Scientist: The target is a plasmid stabilization system protein from Flavobacteriales: MRYNLVILDQAQEEINQAYKYYLEISFSVMKSFDDQLEKAYQSLETNPFFQFRYKRLRALPFKSFPYMIFFDINEEEKVVYIYSVFNTNQSPEKYPDR

The starting nanobody, numbered sequentially along its chain: QVQLVESGGGLVQPGGSLRLSCAASGISAIIDLAGWYRQAPGKQRELVARSFDPGLIAYADSVKGRFTISRDNDKSTVYLQMNSLKPEDTAVYYCNIIARADEESEFYLSWGQGTQVTVSS

Colleague: All structures and binding effects here are computed predictions, not laboratory measurements.

Scientist: Does L109->N, in the binder's CDR3, weaken or strengthen binding?

Colleague: It's predicted to strengthen it, so this becomes the working design. Like leucine, asparagine rests against target Y41, but its amide also hydrogen-bonds to target E38, as binder W111 now does. A polar group may suit this acidic neighbor, although binder Y37 and I98 lose some packing.

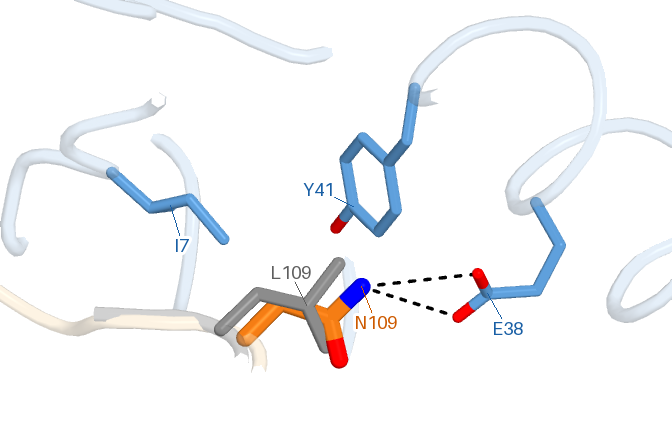
L109->N near target I7, E38 and Y41, with the old side chain gray, the new one orange and target residues blue. Throughout, dashed lines are the polar contacts of just the one model drawn; some don't hold up in repeat predictions, and the text doesn't count them.

Scientist: How would you rate I98->T with E104->K, both in CDR3?

Colleague: Most likely beneficial, and both carry forward. Position 98 only grazes target Q12 before and after, while 104 has no lasting contact. Binder R50 gains packing on target Y19, but N109 loses its bond to target E38. The contacts don't explain the gain or single out either change.

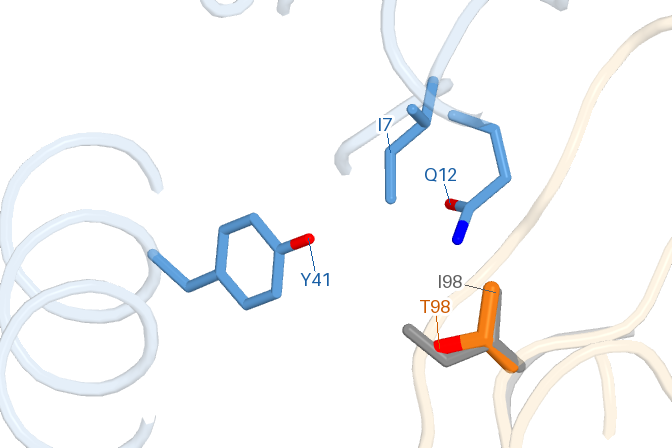
I98->T near target I7, Q12 and Y41.

Scientist: Does the Y59->H variant, in CDR2, bind more tightly than the working design?

Colleague: No, predicted binding is essentially unchanged, so tyrosine stays. Either ring just brushes target F27, so probably little depends on it.

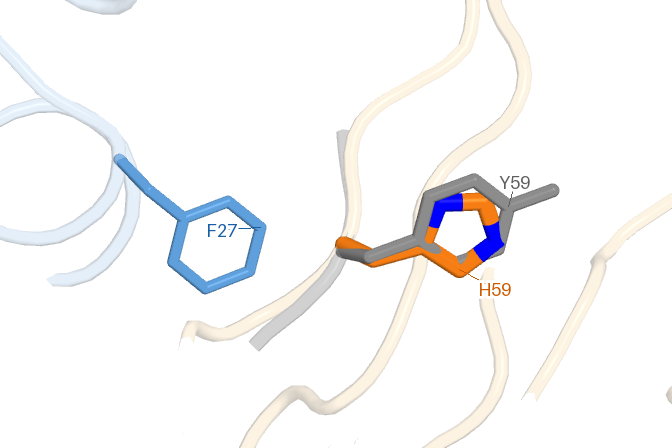
Y59->H near target F27.

Scientist: Is E106->G with Y108->W, in CDR3, bad news for binding?

Colleague: No, predicted binding rises, and both join the working design. Each position gives up its packing on target V6, but binder R100 gains a salt bridge to target D9, and binder L47 packs against target K31. Glycine's flexibility may let the loop settle differently, though the two changes aren't separated.

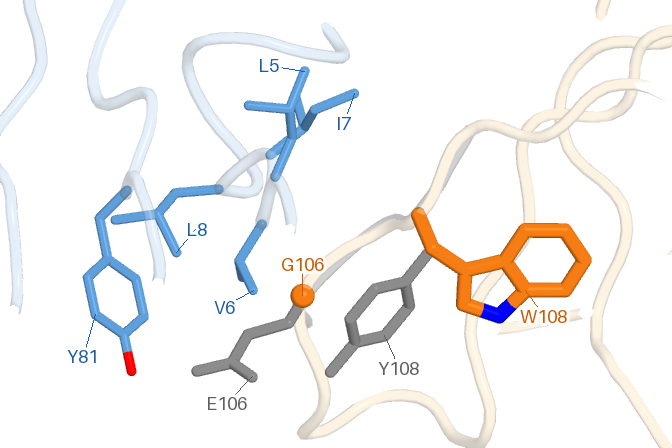
E106->G and Y108->W near target L5, V6, I7, L8 and Y81.

Scientist: Does R50->I in CDR2, with S105->W in CDR3, weaken or strengthen binding?

Colleague: Neither, by prediction, so we keep the working design. Arginine's hydrogen bond to target Y19 and salt bridge to D34 give way to isoleucine packing on Y19 and M30, perhaps an even trade. Serine skims target D9, and tryptophan finds no stable contact.

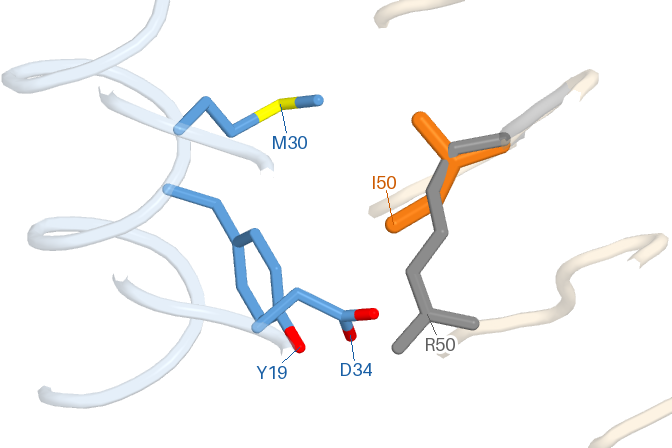
R50->I near target Y19, M30 and D34.

Scientist: What's your rating of T98->Q with S105->A?

Colleague: Neutral, most likely, and neither is kept. Threonine hardly reaches the target, while the longer glutamine hydrogen-bonds to its Q12 and Y41. Alanine skims target D9 as serine does. The new bonds may only repay the cost of taking polar groups out of water.

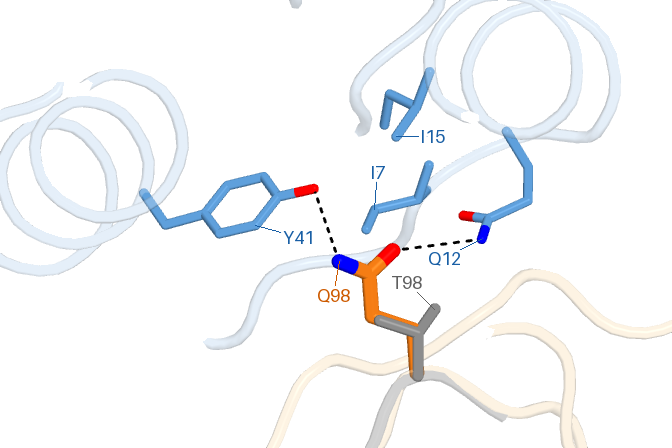
T98->Q near target I7, Q12, I15 and Y41.

Scientist: Does T98->S alone give tighter binding?

Colleague: No, the prediction is about level, so threonine stays. Dropping the methyl removes a faint touch on target I7, and binder F107 stops packing there too, apparently at little cost.

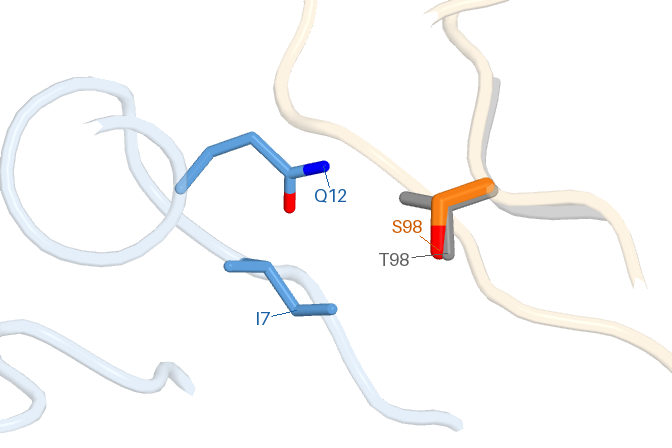
T98->S near target I7 and Q12.

Scientist: Is D32->T in CDR1, with Y59->F, bad news?

Colleague: No, it's neutral in the model, and neither is adopted. Aspartate hydrogen-bonds to target Q12 and N16. Threonine keeps the N16 bond and the packing on Q12, which may be enough. Phenylalanine brushes target F27 just as tyrosine does.

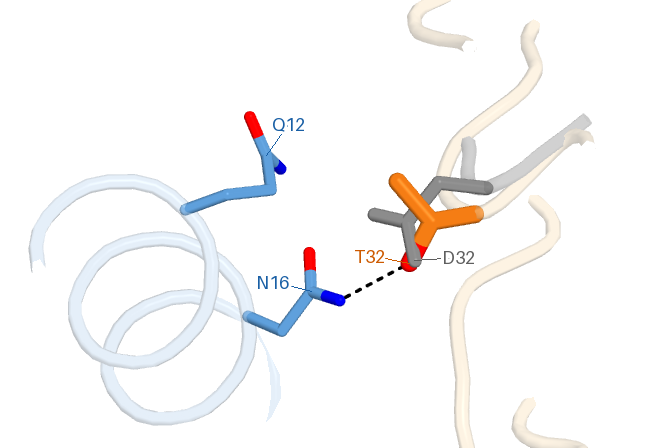
D32->T near target Q12 and N16.

Scientist: Does L33->T in CDR1, with W108->Y, weaken or strengthen binding?

Colleague: Predicted binding holds steady, and so does the working design. The shorter threonine loses leucine's packing on target Y19, and binder R50 loses its hydrogen bond there. Either ring at 108 only grazes target L5, which suggests the tryptophan isn't essential.

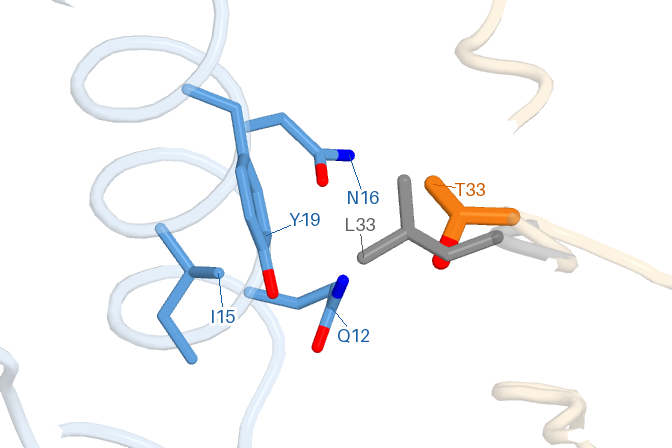
L33->T near target Q12, I15, N16 and Y19.

Scientist: How do you rate L33->I with Y59->F?

Colleague: Probably neutral, so neither carries forward. Isoleucine preserves the hydrophobic contact with target Y19 and adds packing on N16, while binder R50 loses its bond to Y19. Position 59 stays marginal.

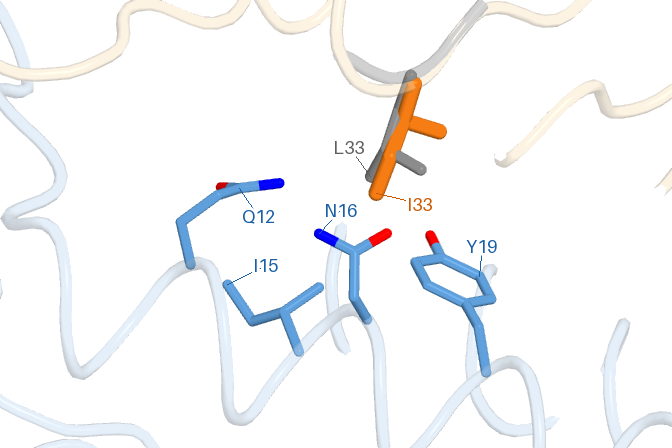
L33->I near target Q12, I15, N16 and Y19.

Scientist: Does F107->H, in CDR3, bind more tightly than the working design?

Colleague: No, binding is predicted to be weaker, so phenylalanine stays. Histidine retains the backbone hydrogen bond to target I7, in a strand, and the packing on I7 and Q12. It even adds a bond to target D9. But binder D32 loses both its bonds, to target Q12 and N16. The smaller, more polar ring may suit I7 less well and unsettle the neighboring contacts.

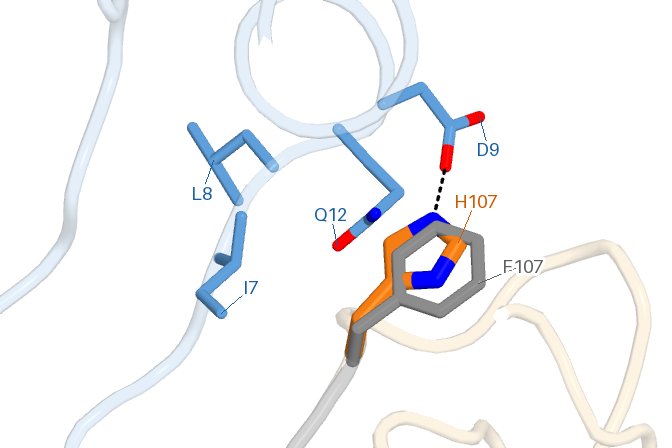
F107->H near target I7, L8, D9 and Q12.

Scientist: Is A29->G in CDR1, with T98->I, bad news?

Colleague: Yes, predicted binding suffers, and both are dropped. Position 29 has no lasting contact either way, and isoleucine only grazes target Q12. Binder F107 loses packing on target I7 and binder D32 on Q12, though W108 gains some on target N4 and V6. Isoleucine may sit poorly or glycine may loosen CDR1, but the contacts don't settle it.

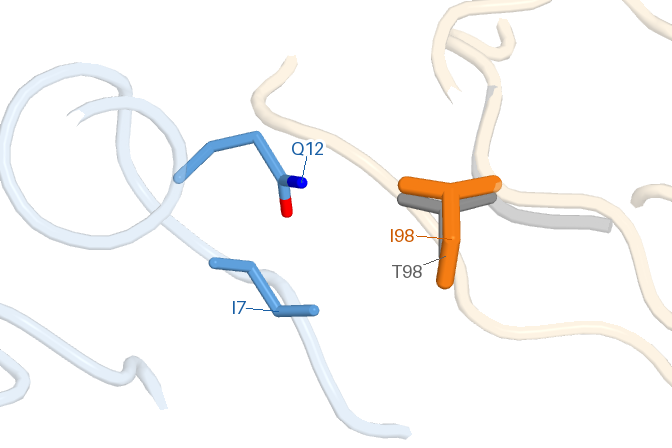
T98->I near target I7 and Q12.

Scientist: Does F52->L with P54->G, in CDR2, weaken or strengthen binding?

Colleague: Neither is expected, and the working design stands. Phenylalanine spans target Y19, L23 and M30, while leucine covers only Y19. Position 54 makes no steady contact, but binder D53 gains a salt bridge to target K20, possibly offsetting the lost packing.

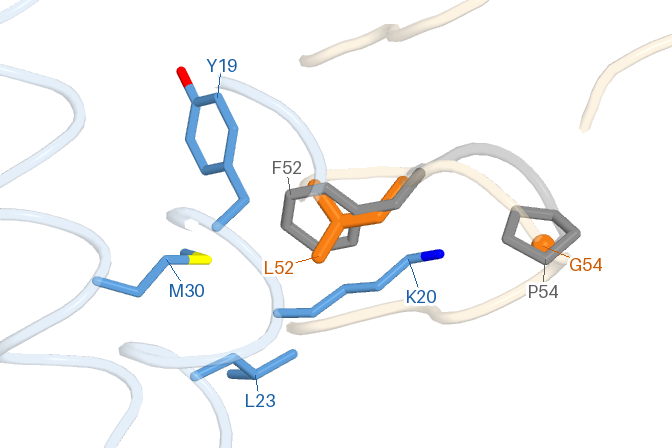
F52->L and P54->G near target Y19, K20, L23 and M30.

Scientist: How would you rate R50->Y?

Colleague: Neutral, most likely, so arginine stays. Tyrosine keeps a hydrogen bond to target Y19 and packs against it, but gives up the salt bridge to D34. That charge pair seems replaceable.

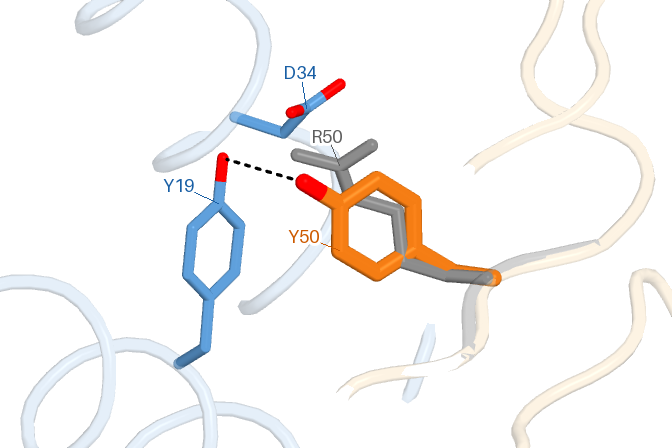
R50->Y near target Y19 and D34.

Scientist: Does D53->G, in CDR2, tighten binding?

Colleague: No, computed binding is much the same, and it isn't kept. Neither residue holds a contact with the target here, so there is probably little to lose.

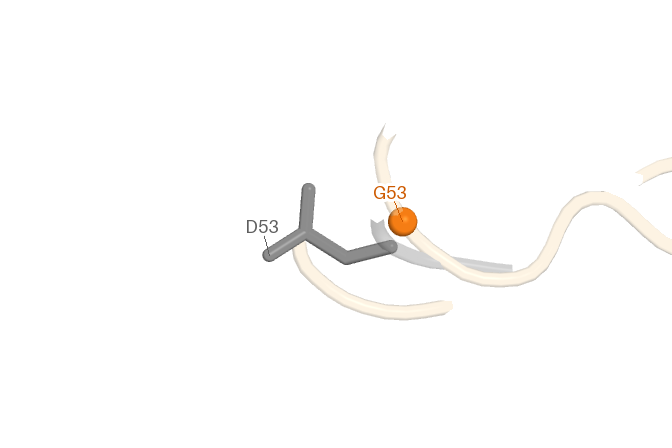
D53->G, with no target residue close enough to be drawn.

Scientist: Is L33->T with T98->A bad news?

Colleague: No, the prediction is neutral, and we keep neither. Position 33 again loses its packing on target Y19, and alanine, like threonine, hardly touches Q12. Binder R50 also loses its links to target Y19 and D34, hinting that they contribute little.

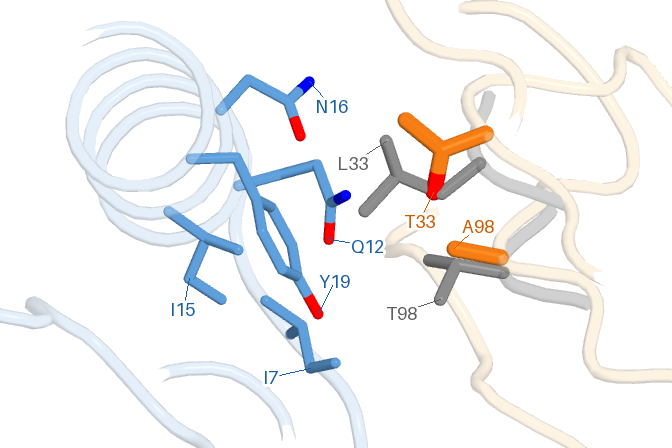
L33->T and T98->A near target I7, Q12, I15, N16 and Y19.

Scientist: Does R50->N weaken or strengthen binding?

Colleague: It's predicted to hold steady, so arginine remains. The short asparagine only brushes target Y19, M30 and D34, losing both of arginine's polar bonds. With isoleucine and tyrosine also tolerated, position 50 looks permissive.

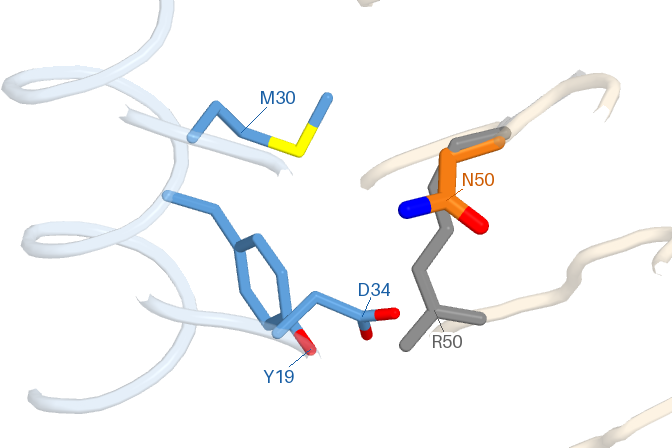
R50->N near target Y19, M30 and D34.

Scientist: Which design comes out best?

Colleague: The one carrying I98->T, E104->K, E106->G, Y108->W and L109->N, all in CDR3. It's predicted to bind far better than the start, with a confidently modelled interface: QVQLVESGGGLVQPGGSLRLSCAASGISAIIDLAGWYRQAPGKQRELVARSFDPGLIAYADSVKGRFTISRDNDKSTVYLQMNSLKPEDTAVYYCNITARADEKSGFWNSWGQGTQVTVSS

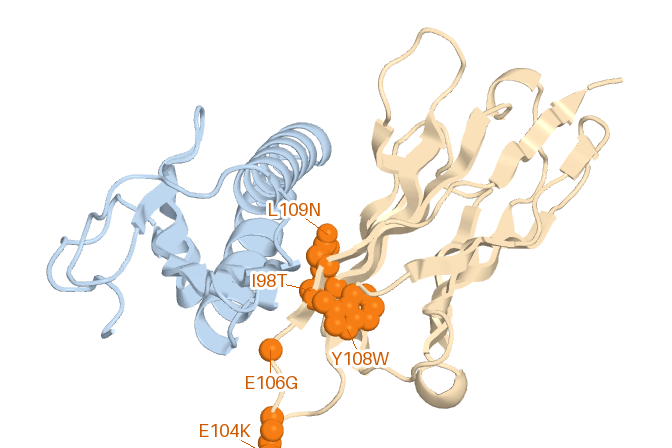
The whole final complex, with the target pale blue, the binder pale orange and side chains that differ from the start as orange spheres.

Scientist: So what does this target want from a binder?

Colleague: The predictions favor hydrophobic cover for its helical Y19, L23, F27 and M30, supplied by binder L33, L47, F52, L56, A58 and A60. At target I7, they favor backbone pairing and phenylalanine at binder 107. Polar partners complete the interface: binder D32 for target Q12 and N16, R100 for D9, Y37 for D34 and W111 for E38. Several of these positions are never varied, so their importance is inferred from contacts.

Asparagine is favored over leucine at 109, beside target Y41. Threonine at 98, lysine at 104, glycine at 106 and tryptophan at 108 help as pairs, without individual credit. Positions 33, 50, 59 and 105 tolerate several side chains. The predictions argue against histidine at 107, against glycine at 29 combined with isoleucine at 98, and against assuming that an extra hydrogen bond means tighter binding.